Engineer: The target is nitroreductase from Corynebacterium.

Target sequence: MSLSVVEAITNRRATRKYTDEAPTPELIDKIVDLALEAPSAFNAQQREIVVITDPAQKQKLYEASHQKQFLTAPVTFIAVARVENEPEDLEEILGTERAERVAGFINGRSIQQAREATLRDASLAAAFLILAAQAEGLSTSPTTGWDEEKVKEAIGLGGREDRAIALVIATGFPNEQPEHPGRLQNRRIDNSY

Starting minibinder sequence: RKINYEYLRKKFPNDPAVTSGYILDQPDYSDEEIEDFANFLRDYLGKKYSKEEVEEIVKEVKK

Computed backbone of the complex, before any changes:
Amino acid sequence: MSLSVVEAITNRRATRKYTDEAPTPELIDKIVDLALEAPSAFNAQQREIVVITDPAQKQKLYEASHQKQFLTAPVTFIAVARVENEPEDLEEILGTERAERVAGFINGRSIQQAREATLRDASLAAAFLILAAQAEGLSTSPTTGWDEEKVKEAIGLGGREDRAIALVIATGFPNEQPEHPGRLQNRRIDNSY
Amino acid sequence: RKINYEYLRKKFPNDPAVTSGYILDQPDYSDEEIEDFANFLRDYLGKKYSKEEVEEIVKEVKK
């Protein structure tokens, strides 16, 4: 039985030790489908989720960061930004009129603007993925601190400047219960306007 | 144990691979994880720096 959203958010911990049980392909597909419900700028959906279960690909991810959970996790998800100013699928997504208007908004972006916007979209999908996994009884280790080009090579995107890696997320059924890391209560800033 | 990100930010201010953290929500690492990060630095920085330079960086990161 799935956790509520509140339970998933409050129970979530960065978890790096997993049982030997692998989530089923059906569970993996469910989690990816839920991640892709995340909002994106203009609904242009400039993000992807890559699923890694193959041992050779796990070895390549390990070599990108030397984080051992990439070897031991039954599945790793990678949130990828589609850094495209002229996406070929925009009409398929939005229909002709909206695609034409949105294309006009995005085709003039600088590379920095495009990366910022699409990495935000991919990070929202990653956050949805983390909570969806938690709600189904999985736990995740979201990570930075990897060689982006090696991550791209592991997933067939080596040398692509129109792709950027937002997060690499080791995932499995938990075999540890990490303590709460602490959250500072005063990160809310009230403005008088 | 802590990774010396203050040293890394000064030396590599424009390289998020070595300055942005390692595992989210985790401020402290085991001795094994520190060595794992050192090995990541050896592979990643070894593309541009000599072995001697990288080992000096690793030494500083472990302080």
């Amino acid at each position: 039985m799935s956790l509520s959203v509140v339970e998933a958010i409050t129970n979530r911990r960065a978890t790096r030790k997993y049982t030997d049980e692998a989530p089923t392909p059906e569970l993996i597909d469910k989690i990816v489908d839920l991640a892709l419900e995340a909002p994106s700028a203009f609904n242009a959906q400039q993000r992807e989720i890559v699923v890694i279960t193959d041992p050779a690909q796990k070895q390549k991810l390990y070599e990108a960061s030397h984080q051992k959970q990439f070897l031991t996790a039954p599945v790793t998800f990678i949130a990828v930004a589609r850094v495209e100013n002229e996406p070929e699928d925009l009409e398929e997504i939005l229909g002709t009129e909206r695609a034409e208007r949105v294309a006009g908004f995005i085709n003039g972006r600088s590379i920095q603007q495009a990366r910022e916007a699409t990495l935000r979209d991919a990070s929202l999908a990653a956050a949805f993925l983390i909570l969806a996994a938690q709600a189904e009884g999985l736990s995740t280790s979201p990570t930075t601190g990897w060689d982006e080009e090696k991550v791209k090579e592991a997933i067939g995107l080596g040398g692509r400047e129109d792709r950027a890696i937002a997060l690499v997320i080791a995932t499995g059924f938990p075999n540890e219960q990490p303590e709460h890391p602490g959250r500072l209560q005063n990160r809310r800033i009230d403005n008088s306007y | 144990r802590k990774i010396n990100y203050e040293y890394l930010r000064k030396k590599f201010p424009n390289d998020p691979a070595v300055t942005s953290g390692y595992i989210l929500d985790q401020p402290d690492y085991s001795d094994e994880e520190i060595e794992d990060f050192a090995n990541f630095l050896r592979d990643y920085l070894g593309k541009k720096y000599s072995k001697e330079e990288v080992e000096e960086i690793v030494k500083e990161v472990k302080k």

Every structure and binding outcome here comes from computation, not measurement.

What does I23W+F40H do to the starting binder?

Analyst: The modelled interface improves, and this variant becomes the reference, the design that subsequent substitutions build on and are compared with. In the binder's loop, W23 still rests against target R16, as isoleucine does, and now hydrogen-bonds to target Q67. In helix 2, H40 keeps phenylalanine's contacts with target S65, H66 and W146, loses A64 and D147, and hydrogen-bonds to the G145 backbone. Neither substitution can be credited alone.

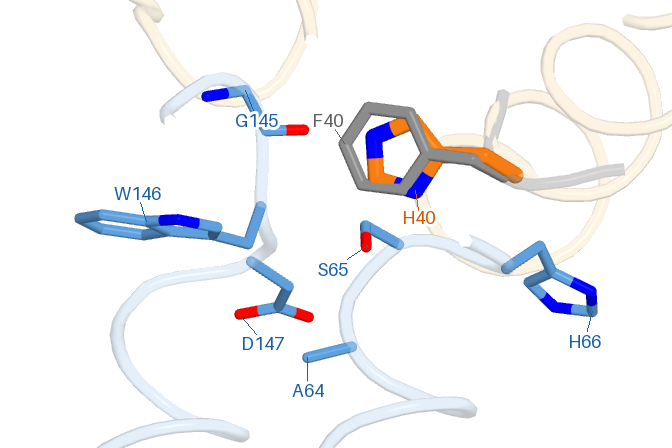
F40H is shown near target S65, H66 and W146, with the old side chain gray, the new one orange and target residues blue. Throughout, dashed lines are the polar contacts of just the one model drawn; the text follows the consensus of the predictions, so the two can differ.

Engineer: How does N39H+H40L fare?

Analyst: It scores far below the reference. Both helix 2 positions originally touch target H66, and leucine cannot reproduce histidine's side-chain hydrogen bond. The variant has no reliable placement on the target, so its contacts are unknown.

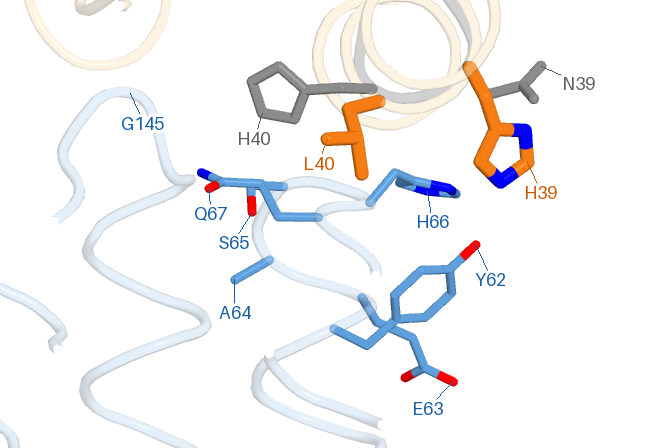
N39H+H40L is overlaid on the reference pose near target S65, H66 and G145.

Engineer: And E32N+D36E+D43E?

Analyst: The modelled interaction gets much weaker. In the reference, helix 2 residues E32 and D36 form salt bridges with target K68, while D43 hydrogen-bonds to target H66. Removing a charge and lengthening both aspartates may spoil that fit, though the new arrangement is too uncertain to tell.

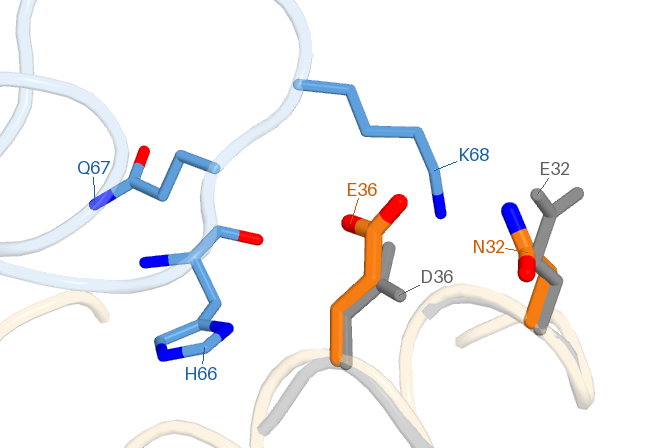
E32N and D36E are laid onto the reference pose beside target H66, Q67 and K68.

Engineer: What happens with Y22W+H40F?

Analyst: Computed binding is about unchanged, so the reference stays. Loop residue W22 trades tyrosine's hydrogen bond to the target S65 backbone for one to the G145 backbone. F40 gives up histidine's bond to target G145 but reaches A64. Gains and losses may cancel.

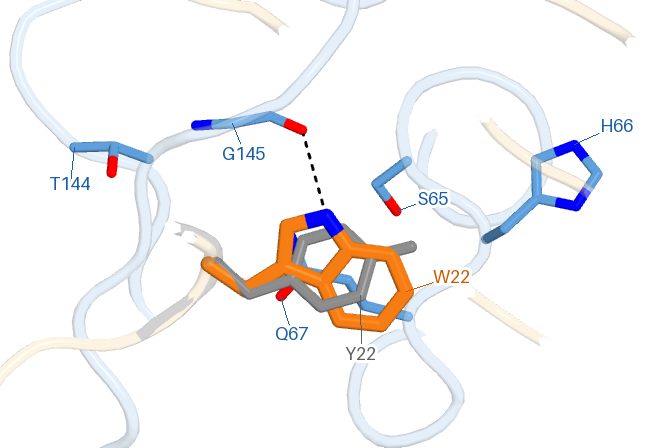
Y22W is shown among target S65, H66, Q67, T144 and G145.

Engineer: What about Y22F+Q26R?

Analyst: Computed binding goes down sharply. Without the tyrosine hydroxyl, F22 loses the hydrogen bond to the target S65 backbone. Further along the loop, Q26 only grazes the target, whereas R26 bonds to its A14 backbone and pairs with E176, but also brings positive charge near target R16. The missing hydroxyl or that repulsion could outweigh the added contacts.

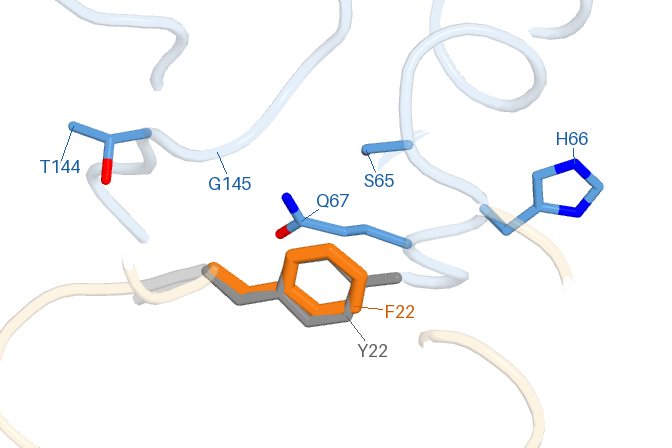
Y22F is shown beside target S65, Q67 and T144.

Engineer: How does the round with L24F+E32R+D43L go?

Analyst: It is predicted to destabilize the complex severely. The reference's loop residue L24 nestles against target P142 and L167, where phenylalanine may fit poorly. E32R puts a like charge where target K68 has an acidic partner, and D43L removes the group that bonds to target H66. These are only possible causes, as no trustworthy bound structure emerges.

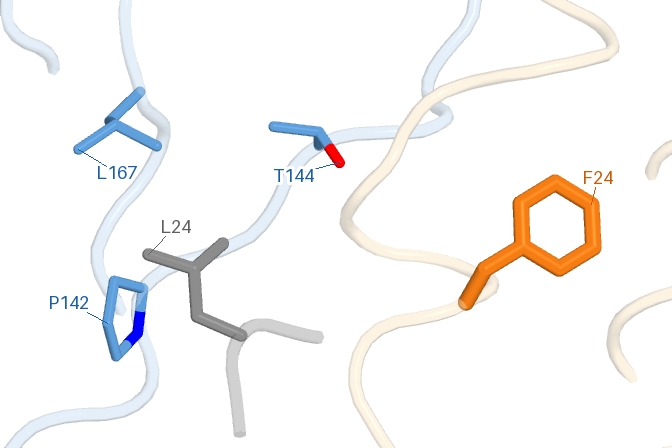
L24F is superimposed on the reference pose near target P142, T144 and L167.

Engineer: What comes of Y22R+E33R+H40T?

Analyst: The modelled interface deteriorates badly. The substitutions remove the rings lying against target S65 and reverse the charge of E33, the helix 2 partner of target R16. The variant's position is unresolved, and the effects cannot be separated.

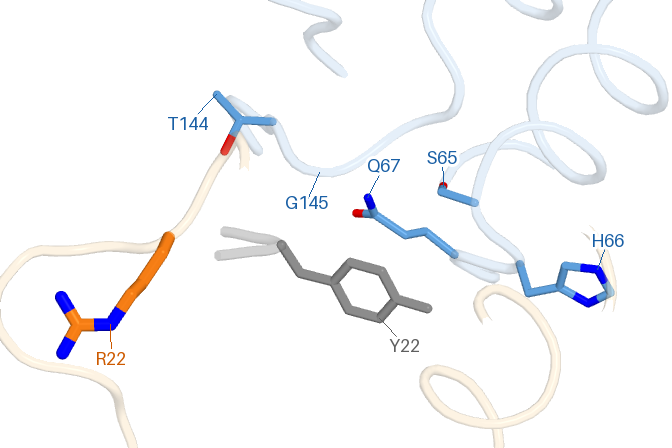
Y22R is overlaid on the reference pose near target S65, Q67 and T144.

Engineer: And D36F by itself?

Analyst: That scores far below the reference. Binder D36 forms a salt bridge with target K68, which a bulky, uncharged ring cannot do. There is no dependable model of the new contacts, but this lone substitution suggests that aspartate's charge, small size or both matter.

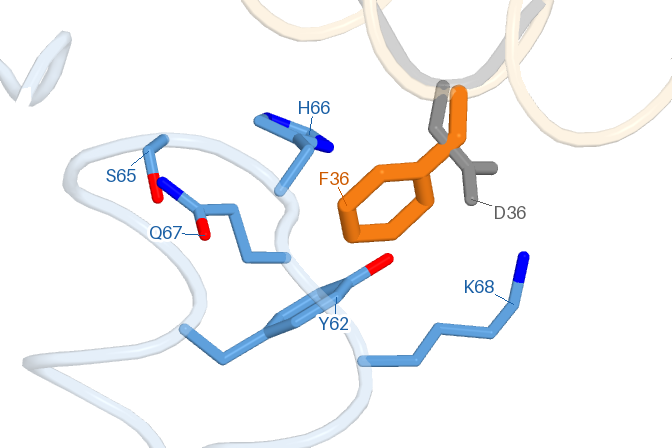
D36F is laid onto the reference pose beside target H66, Q67 and K68.

Engineer: What does H40S do?

Analyst: Computed binding goes down steeply. Binder H40 lies against target S65, H66 and W146 and bonds to the G145 backbone. Serine is probably too short to span that surface, although the prediction cannot place this variant with confidence.

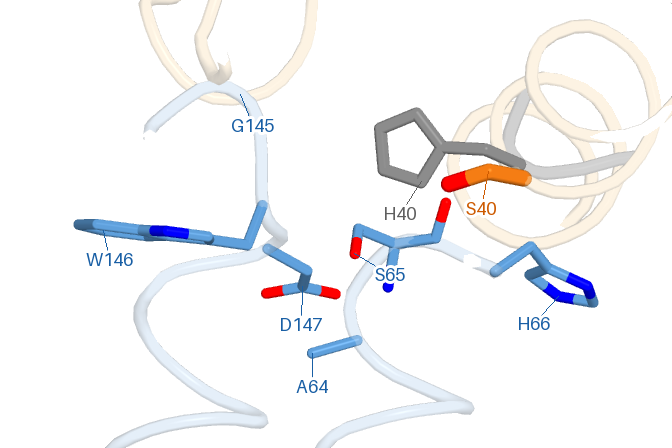
H40S is superimposed on the reference pose among target S65, H66, G145 and W146.

Engineer: How about S20A+E33R?

Analyst: The modelled interaction gets far weaker. Loop position 20 hardly meets the target with either side chain. R33 loses glutamate's salt bridge to target R16 and only brushes Q67. Binder Y22 also loses its packing against target S65 and its backbone bond to T144. The charge reversal is a plausible cause, but it is not isolated.

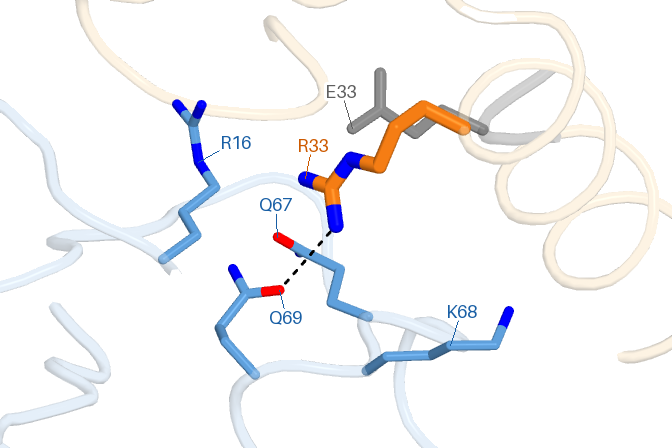
E33R is shown with target R16, Q67, K68 and Q69.

Engineer: What is the result for E6R+A17N+W23D?

Analyst: The modelled interface deteriorates greatly. Position 6, in helix 1, has no lasting target contact either way, while loop residue N17 gains packing against target W146 and D147. D23 forms a salt bridge with target R16 and a hydrogen bond to S141, replacing tryptophan's bond to Q67. Those gains do not explain the drop. Losing the large ring, or binder Y22's backbone bond to target T144, might contribute.

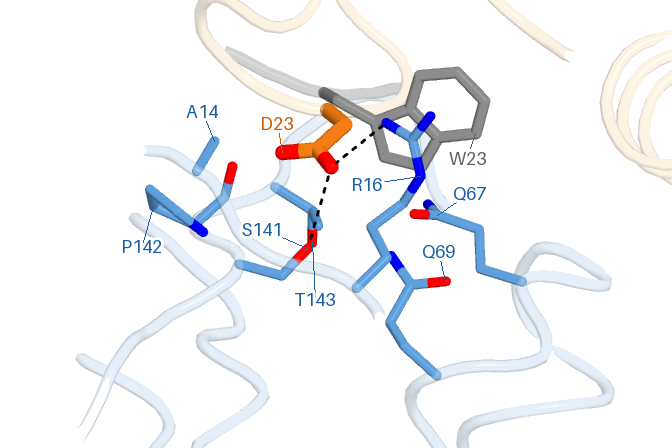
W23D is shown near target R16, Q67 and S141.

Engineer: And D25E?

Analyst: The modelled interaction gets stronger, making this the new reference. Loop residue E25 keeps aspartate's salt bridges to target R12 and R183 and its contact with P181, and adds packing and a hydrogen bond to the target A14 backbone. The extra methylene seems to provide reach while preserving the charge pairing. Nearby, binder Q26 also bonds to A14, and binder Y22 exchanges its bond to target T144 for bonds to H66 and Q67.

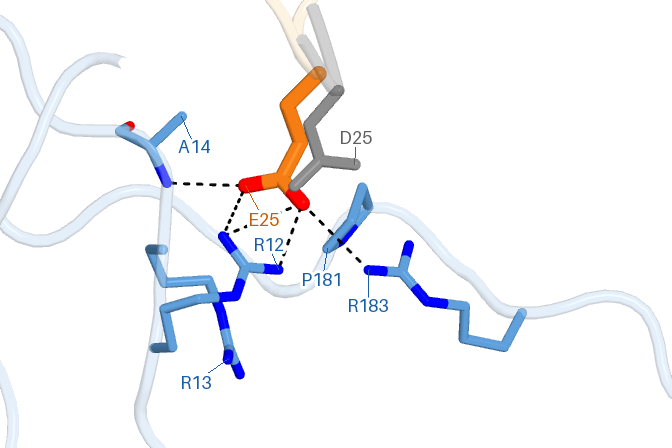
D25E is shown among target R12, A14, P181 and R183.

Engineer: What does P27G change?

Analyst: It is predicted to destabilize the complex greatly. Neither residue at this loop position makes steady contact with the target. Binder Q26 loses its bond to target A14, and Y22 its bond to target Q67, although W23 gains one there. Proline restricts backbone motion, so it may hold the loop in a shape that flexible glycine does not.

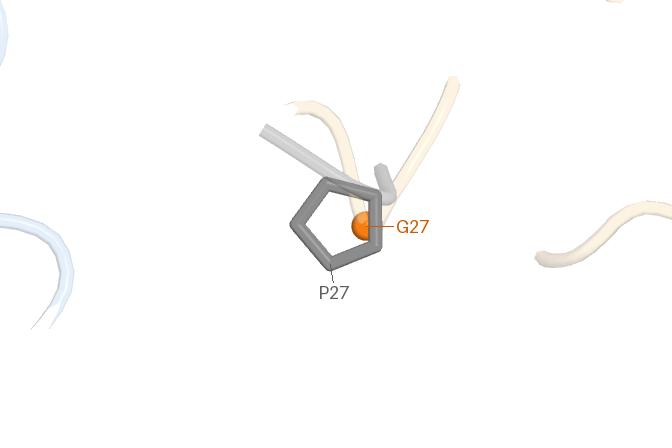
P27G is shown with no target residue close enough to draw.

Engineer: How does T19N compare?

Analyst: It scores below the reference. Neither threonine nor asparagine at this loop position engages the target consistently, so the contacts offer no explanation.

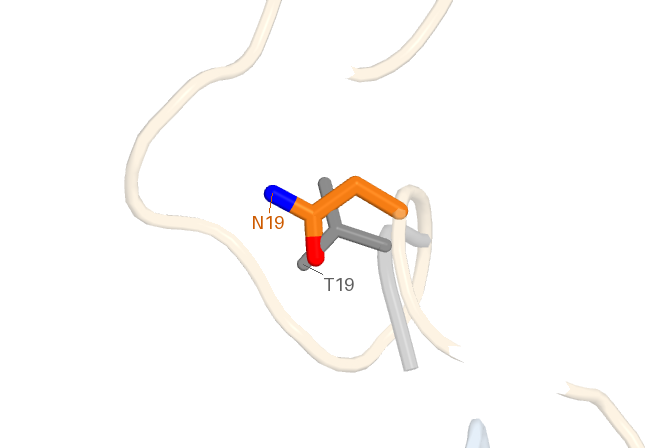
T19N is shown with no target residue within drawing range.

Engineer: And N14D+T19N+H40F?

Analyst: Computed binding goes up, and all three substitutions enter the reference. Loop positions 14 and 19 make no steady target contact before or after. F40 gives up histidine's hydrogen bonds to the target A64 and G145 backbones but spreads over A64, S65, H66, W146 and D147. The backbones of binder G21 and Y22 now bond to G145 instead. That rearrangement may help, but no substitution is isolated, and T19N alone is unfavorable, so its presence here does not show that it contributes.

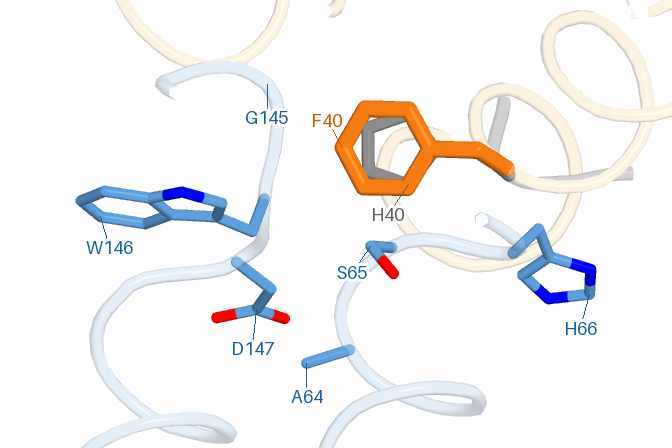
H40F is shown against target A64, S65, H66, W146 and D147.

Engineer: What happens with L24W?

Analyst: The modelled interaction gets weaker, and the reference keeps leucine. W24 retains contact with target P142 and L167 and adds T143, T144 and R16, but loses the backbone bond to P142. Binder G21 and Y22 also lose their backbone bonds to target G145. The larger ring seems to gain contact at the expense of the loop's alignment.

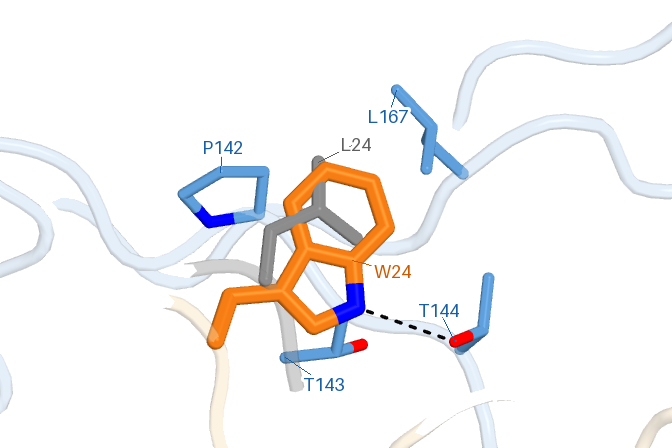
L24W is shown beside target P142, T143, T144 and L167.

Engineer: Which design is best overall?

Analyst: The one carrying N14D+T19N+I23W+D25E, with position 40 back to phenylalanine. It scores far above the start, and its interface is predicted with confidence.

Its sequence is: RKINYEYLRKKFPDDPAVNSGYWLEQPDYSDEEIEDFANFLRDYLGKKYSKEEVEEIVKEVKK

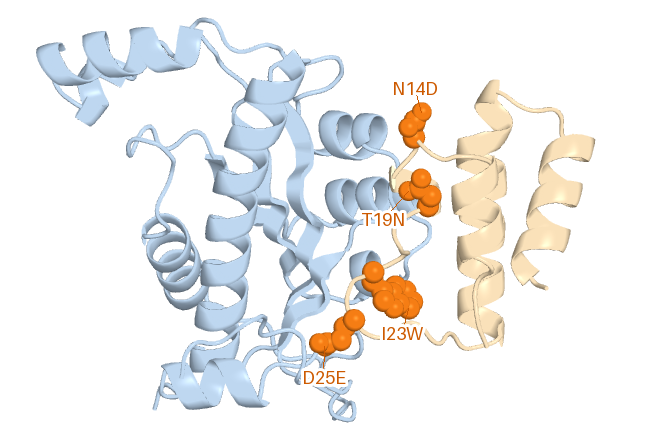
The whole complex shows the target in pale blue and the binder in pale orange, with side chains that differ from the start as orange spheres.

Engineer: What does this target want from a binder?

Analyst: The predictions favor a loop at binder positions 21 to 26 whose backbone bonds to target P142, T144 and G145. Within it, they favor an aromatic hydrogen-bond donor at 22, leucine at 24 and glutamate at 25, facing target R12 and R183. Tryptophan appears to suit 23, though it is never varied alone, and proline at 27 probably supports the loop.

On helix 2, they favor a ring at 40, phenylalanine or histidine, against target S65, H66 and W146. The best design also keeps acids at 32 and 36 for target K68, D43 for target H66, and Y44 and K47 for target D147.

The clearest things to avoid are phenylalanine at 36, serine at 40, glycine at 27 and tryptophan at 24. Arginine near target R16 or K68 also looks unfavorable, although that evidence comes only from combined substitutions.